Biochemist: This site on TrmK, a tRNA methyltransferase, poses a mixed chemical problem: a strand's backbone offers hydrogen bonds, beside greasy side chains and charged ones. Our 92-residue minibinder has to accommodate all three.

The target: RTILEEGAAKLIGVTKLILQPNIAAWQLREWSEQNYWLITSEAILREDNKIYEIMVLTPSEKPVTWTKQEIFFGPCLLQEQSAIFKSKWRHEANTWQNIIQTISNNQPISTENQAKIRELEHKIALVEDVLK

The starting binder: QRSLRAAVRDLKIMTAGDINIVEVTLEEEEEEGEDEEEEDEREERELEKLIEMLEDLQKRKGGDLSPSFKRSIRIILRFLRRRYRKVKRRRR

Modelled complex:
Amino acid sequence: RTILEEGAAKLIGVTKLILQPNIAAWQLREWSEQNYWLITSEAILREDNKIYEIMVLTPSEKPVTWTKQEIFFGPCLLQEQSAIFKSKWRHEANTWQNIIQTISNNQPISTENQAKIRELEHKIALVEDVLK
Amino acid sequence: QRSLRAAVRDLKIMTAGDINIVEVTLEEEEEEGEDEEEEDEREERELEKLIEMLEDLQKRKGGDLSPSFKRSIRIILRFLRRRYRKVKRRRR
């Protein structure tokens, strides 16, 4: 994210970006919204039993706005909801629940860890709302 | 001076922390009033060239690329090939 912010001026003349994030893709989607890049396509793929996401961005002359769910899950991936997409997010939610349980087993729970639990609970709720 | 034509379809692949980025510079020529068939033809040519450039990169640089780069190129190629087939089916 920070590297993209520093390199935004260097993208002059670029008509398309194909991004393959290795970490939280929502940060790139926020960046695209803030920098007038429209998300035109997304894919979710399984390779070697690992899940990868790809997003395609094109320049936009108009402001780009996405909903909270679209930023978190991907507007195109959210519309499709493939089996791979669902498998990924069920796994993520399960991982987050395990982390919450581990933190909760270590009493008393610090203020920092209480904030972490709230963050994870929020993300889990987002997943549960989408996957209903 | 007119290096724009040489750089129009250039690819730039970089790793920025935990992000693999492919920058694509496409031909900026776009006709007003282009119908769906003309758009599909342009997209098909663009995809065909992107795939060719990435395949060529794999062949020439296969031994010198990091495992992360090799995987990223492979995954992006799978995506591009899938989209290419969809565009071709719409045009038949």

Structural biologist: Its second strand pairs with the target's strand, and its second helix lies across the neighbouring sheet. All structures and outcomes here are computed, with no experimental check.

Biochemist: How does Val24→Gln + Arg74→Lys + Ile76→Gly alter recognition of the target?

Structural biologist: Predicted recognition worsens sharply, and the candidate has no reliable placement. In the parent, our best design so far, Val24 pairs with target Thr15 and Lys16, Arg74 forms a salt bridge with target Glu47, and Ile76 grazes the sheet. Glycine may destabilise the helix, but no swap can be singled out.

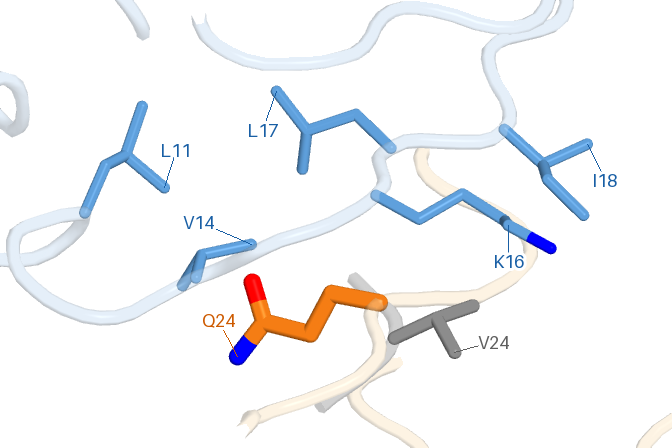
Val24→Gln near target Lys16 and Ile18, with the old side chain gray, the new one orange and target residues blue. These views use one predicted model apiece and draw its polar contacts as dashes; the text goes by what most predictions agree on, which may be fewer bonds.

Biochemist: Is Asn20→Gln likely to make the binder stickier?

Structural biologist: No, likely unchanged. This strand residue keeps its backbone pairing with target Gln20 but loses an additional hydrogen bond to it, which seems dispensable. The parent stays.

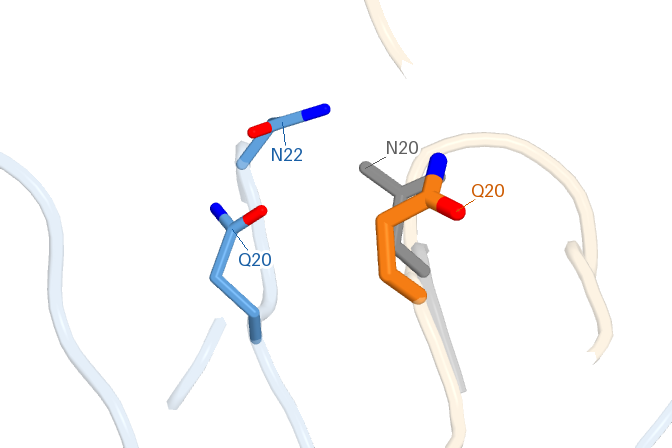
Asn20→Gln beside target Gln20 and Asn22.

Biochemist: Consider Phe79→Ala. Does it raise, lower or preserve binding?

Structural biologist: It preserves predicted binding. From the helix, phenylalanine covers target Ala43, Ile54 and Val56, while alanine reaches only Ile54. New contacts elsewhere, including a salt bridge from binder Arg71 to target Glu47, may compensate. Phe79 remains.

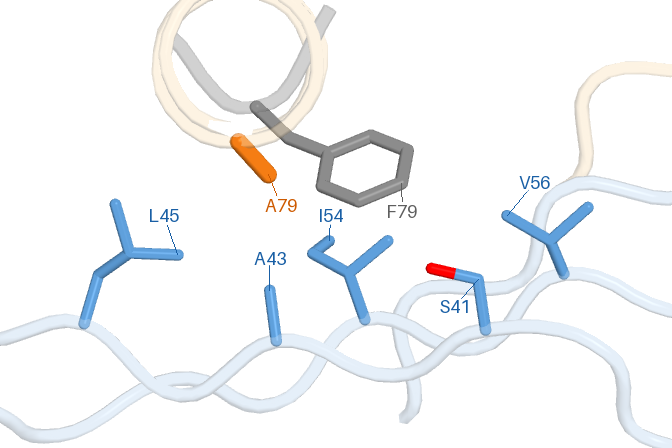
Phe79→Ala facing target Ala43, Ile54 and Val56.

Biochemist: Does Arg74→Tyr retain, exceed or fall short of the parent's binding?

Structural biologist: It retains it, by prediction. Tyrosine still rests against target Glu47 but cannot form arginine's salt bridge. Binder Arg71 gains one with target Asp48, perhaps offsetting the loss. The swap is not kept.

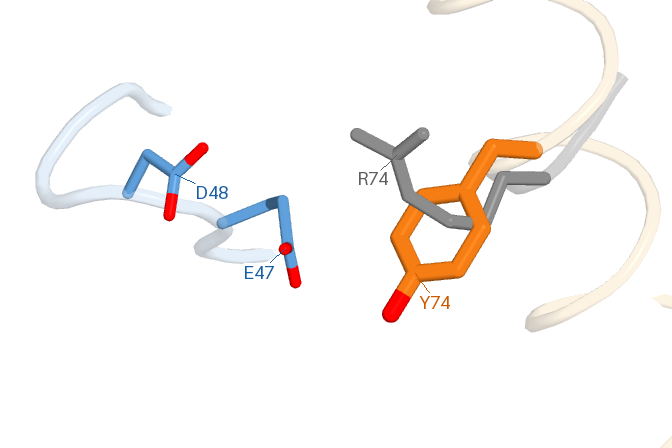
Arg74→Tyr near target Glu47 and Asp48.

Biochemist: Does Val24→Leu hurt binding?

Structural biologist: Yes, predicted binding suffers, and the binder's position becomes uncertain. Valine pairs with target Thr15 and Lys16 and leans on the latter. Its beta-branched shape favours strands, which may be why the equally greasy leucine is a poor substitute. Val24 stays.

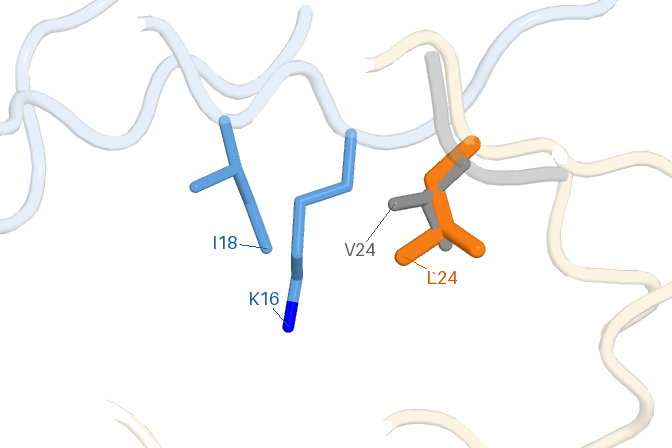
Val24→Leu beside target Lys16 and Ile18.

Biochemist: What does Asn20→Phe do to recognition?

Structural biologist: Predicted recognition improves, making this the new parent. Backbone pairing with target Gln20 persists without asparagine's additional hydrogen bond. Binder Ile19 gains contact with target Leu19, while binder Ile21 leaves target Leu4. The ring makes no steady contact of its own, so the gain is hard to explain, though aromatic residues do suit strands.

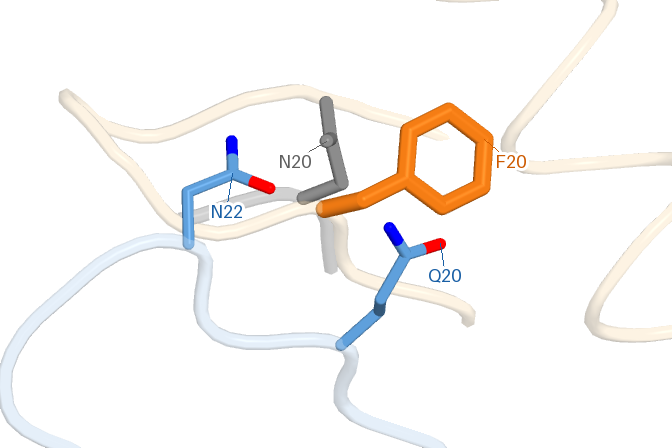
Asn20→Phe beside target Gln20 and Asn22.

Biochemist: Would Ala16→Leu make it stickier?

Structural biologist: No, likely unchanged. Alanine, on the binder's first strand, touches Ile3 in a target helix, and leucine reaches Leu4 too. That extra hydrophobic contact brings no evident benefit, so the parent stands.

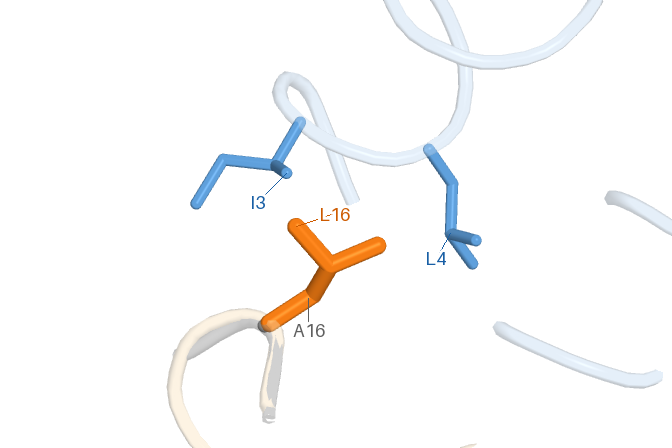
Ala16→Leu facing target Ile3 and Leu4.

Biochemist: Take Asp18→Trp. Is binding raised, lowered or preserved?

Structural biologist: Lowered, in the prediction. Aspartate, in the loop between the binder's strands, pairs backbones with target Asn22 and touches target Ile23. Tryptophan keeps a hydrogen bond to Asn22 but loses the pairing and the Ile23 contact. It may be too bulky for this turn, and is dropped.

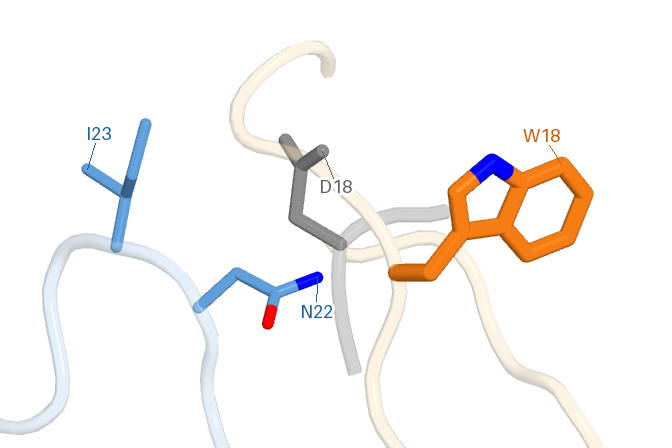
Asp18→Trp near target Asn22 and Ile23.

Biochemist: Does Ala16→Gln match, exceed or fall short of the parent?

Structural biologist: It exceeds it in predicted binding and becomes the parent. Alanine sat against target Ile3, whereas glutamine only brushes Ile3 and Leu4, so the contacts do not explain the improvement.

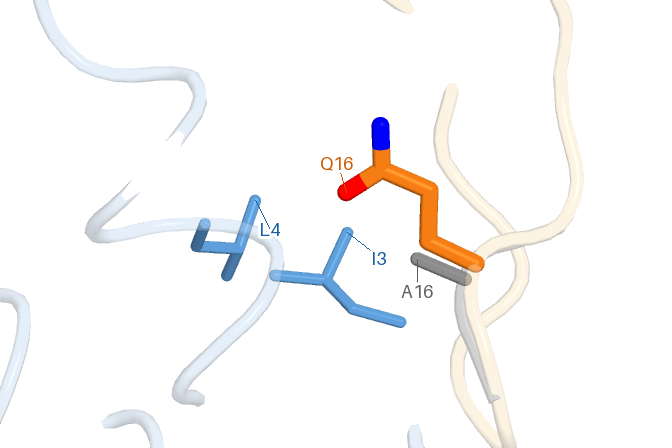
Ala16→Gln facing target Ile3 and Leu4.

Biochemist: Does Phe20→Tyr + Val24→Tyr + Arg78→Lys harm binding?

Structural biologist: Yes, severely, according to the prediction. Tyr20 still pairs with target Gln20, and Lys78 keeps arginine's bonds from the helix to target Glu47 and the Arg46 backbone. Tyr24 gains contact with target Ile18 but loses its bonds to target Thr15, which binder Leu26 also stops resting against. The strand's end may be fraying, though blame cannot be assigned from this candidate. None is kept.

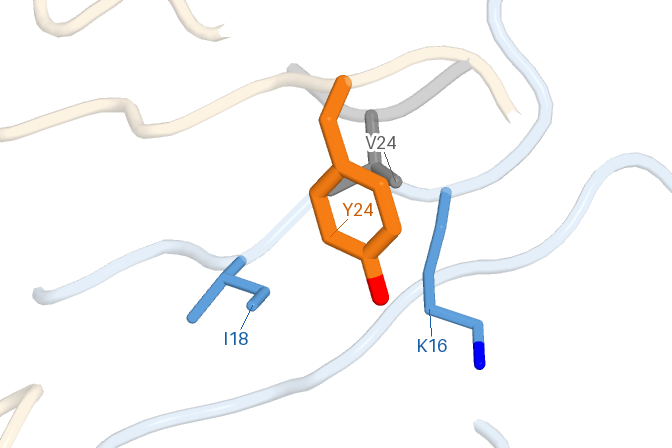
Val24→Tyr beside target Lys16 and Ile18.

Biochemist: How does Phe20→Tyr alone affect recognition?

Structural biologist: Predicted recognition worsens greatly, so this swap could account for the previous result. Tyrosine keeps the pairing with target Gln20 and now touches target Asn22, but binder Ile19 loses target Leu19, and binder Val24 loses its pairing with target Thr15. Accommodating the hydroxyl may shift the strand. Phe20 stays.

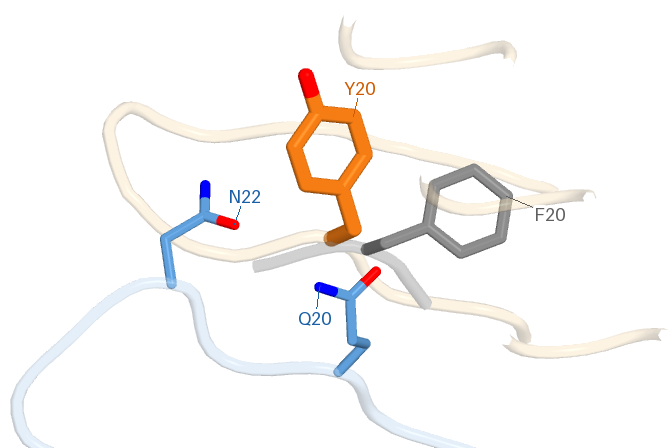
Phe20→Tyr beside target Gln20 and Asn22.

Biochemist: Is Ile75→Gln + Ile76→Gln + Arg82→His likely to be stickier?

Structural biologist: No, likely far less sticky, with no dependable binding arrangement. In the parent, Ile75 meets target Tyr52 and Ile54, Ile76 meets target Ile18, and Arg82 only skims target Leu45. Making this hydrophobic helix face polar is a plausible cause, although the swaps are not separated. The parent stays.

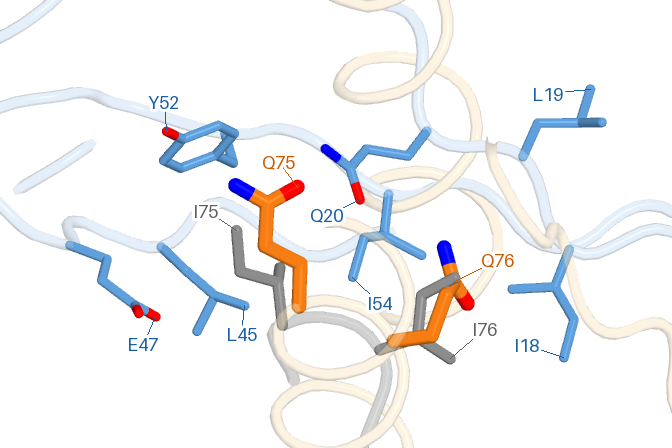
Ile75→Gln + Ile76→Gln laid onto the parent's pose, near target Ile18, Tyr52 and Ile54.

Biochemist: Consider Asp18→Gly + Ile19→Val + Ile75→Leu. Which way does binding go?

Structural biologist: Predicted binding rises, and all three carry forward. Gly18 keeps the backbone pairing with target Asn22 while giving up aspartate's other contacts. Val19 holds target Leu19 and Leu28, as isoleucine did, and adds Pro21 and Ile23. Leu75 keeps target Tyr52 and trades Ile54 for Gln20, Leu45 and Glu47, while binder Arg71 gains a hydrogen bond to that tyrosine. Smaller residues may let the turn settle closer, and leucine suits helices, but the credit belongs to the set.

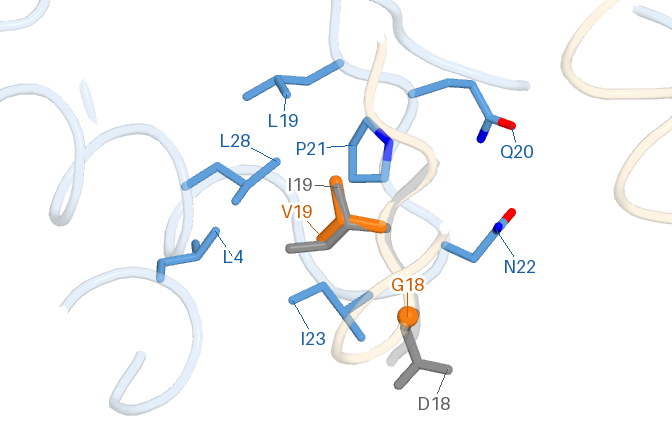
Ile19→Val and Asp18→Gly near target Leu19, Pro21, Asn22, Ile23 and Leu28.

Biochemist: Does Leu26→Glu + Leu75→Ile + Leu80→Tyr retain, exceed or fall short of the parent's binding?

Structural biologist: It is predicted to fall far short, with no trustworthy pose. The parent's Leu26 anchors the strand's end at target Thr15, Leu75 lies across the sheet, and Leu80 scarcely reaches target Ile18. Earlier parents tolerated Ile75, so the new charge or larger ring may be responsible, but that is unresolved. All are discarded.

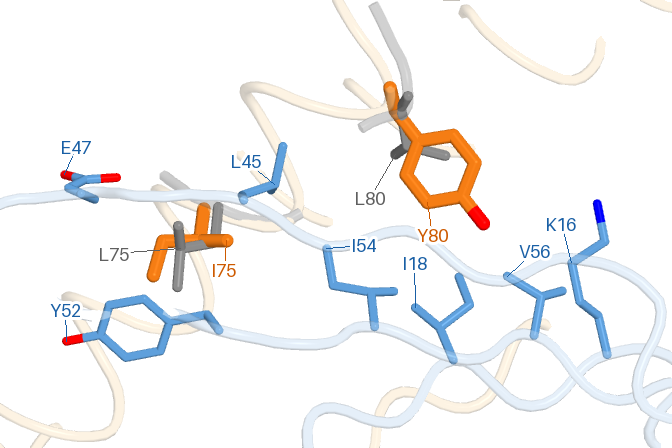
Leu75→Ile + Leu80→Tyr near target Ile18, Leu45, Tyr52 and Ile54.

Biochemist: Does Leu75→Gln hurt?

Structural biologist: Yes, predicted binding drops steeply. Glutamine hydrogen-bonds to target Glu47 and still touches Tyr52, but loses leucine's contacts with target Gln20 and Leu45. Binder Arg71 also lets go of target Tyr52. A new polar bond apparently cannot replace hydrophobic packing here, so Leu75 remains.

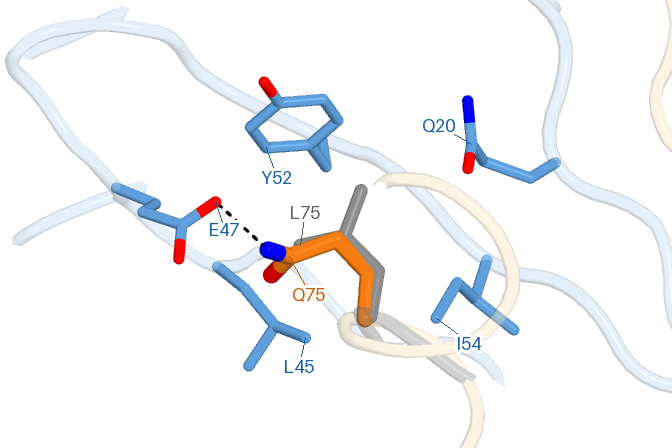
Leu75→Gln among target Gln20, Leu45, Glu47 and Tyr52.

Biochemist: How does Phe20→Met change recognition?

Structural biologist: Predicted recognition worsens. Pairing with target Gln20 survives, but binder Val19 loses target Leu19 and Ile23, while other contacts rearrange. Flexible methionine may support the strand less well than phenylalanine, which we keep.

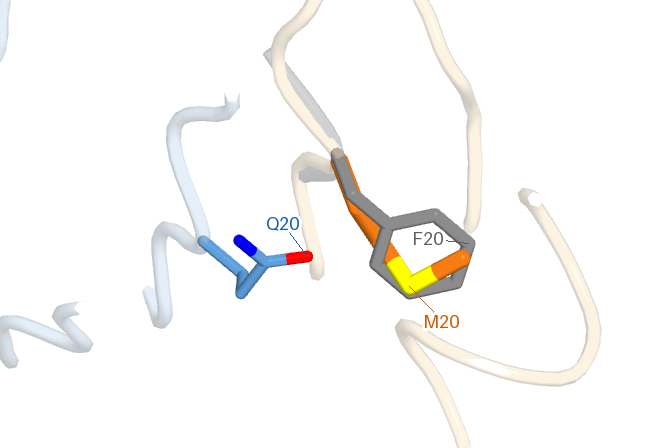
Phe20→Met beside target Gln20.

Biochemist: Is Met14→Phe likely to add stickiness?

Structural biologist: No, likely unchanged. Neither side chain makes lasting target contact from the first strand. Binder Gly18 gains a backbone bond to target Ile23 without evident benefit, and the parent stays.

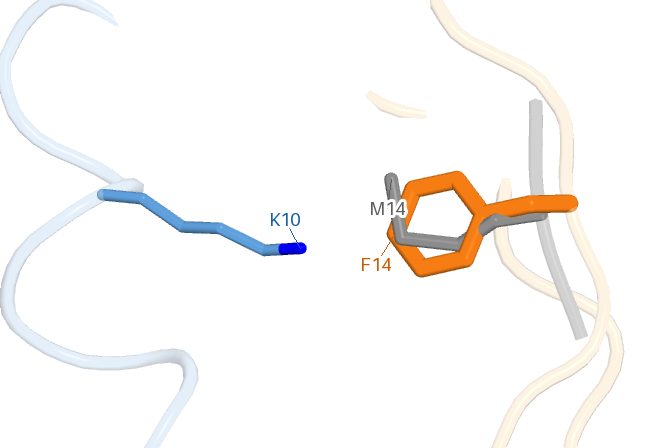
Met14→Phe with target Lys10.

Biochemist: Which design comes out best overall?

Structural biologist: The one carrying Ala16→Gln + Asp18→Gly + Ile19→Val + Asn20→Phe + Ile75→Leu. Its predicted binding is far better than the starting binder's, and its interface is modelled with confidence.

Its sequence: QRSLRAAVRDLKIMTQGGVFIVEVTLEEEEEEGEDEEEEDEREERELEKLIEMLEDLQKRKGGDLSPSFKRSIRLILRFLRRRYRKVKRRRR

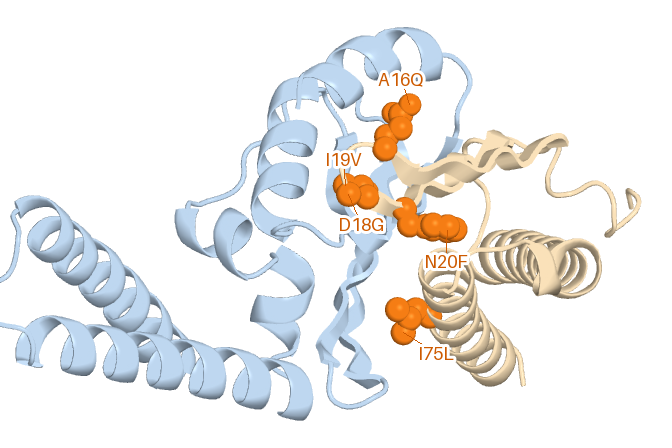
The final complex, with the target pale blue, the binder pale orange and side chains that differ from the start as orange spheres.

Biochemist: So what does this target want from a binder?

Structural biologist: The predictions favour a strand, binder positions 18 to 26, hydrogen-bonded along the target from Asn22 to Thr15. They favour compact, beta-branched valine at 24, phenylalanine at 20 and glutamine at 16, though contacts leave those last two poorly explained. Gly18 and Val19, supported only as a set with Leu75, fit the turn against the target's Pro21, Ile23 and Leu28.

On the helix, they favour a hydrophobic residue at 75 against target Leu45 and Tyr52, with Ile76 covering target Ile18. Binder Arg71 bonds to target Tyr52, and Arg74 and Arg78 pair with target Glu47. Positions 74 and 79 each tolerate a very different side chain, and extra hydrophobic bulk at 14 or 16 brings no predicted gain. The substitutions to avoid are tryptophan at 18, tyrosine or methionine at 20, leucine at 24 and glutamine at 75.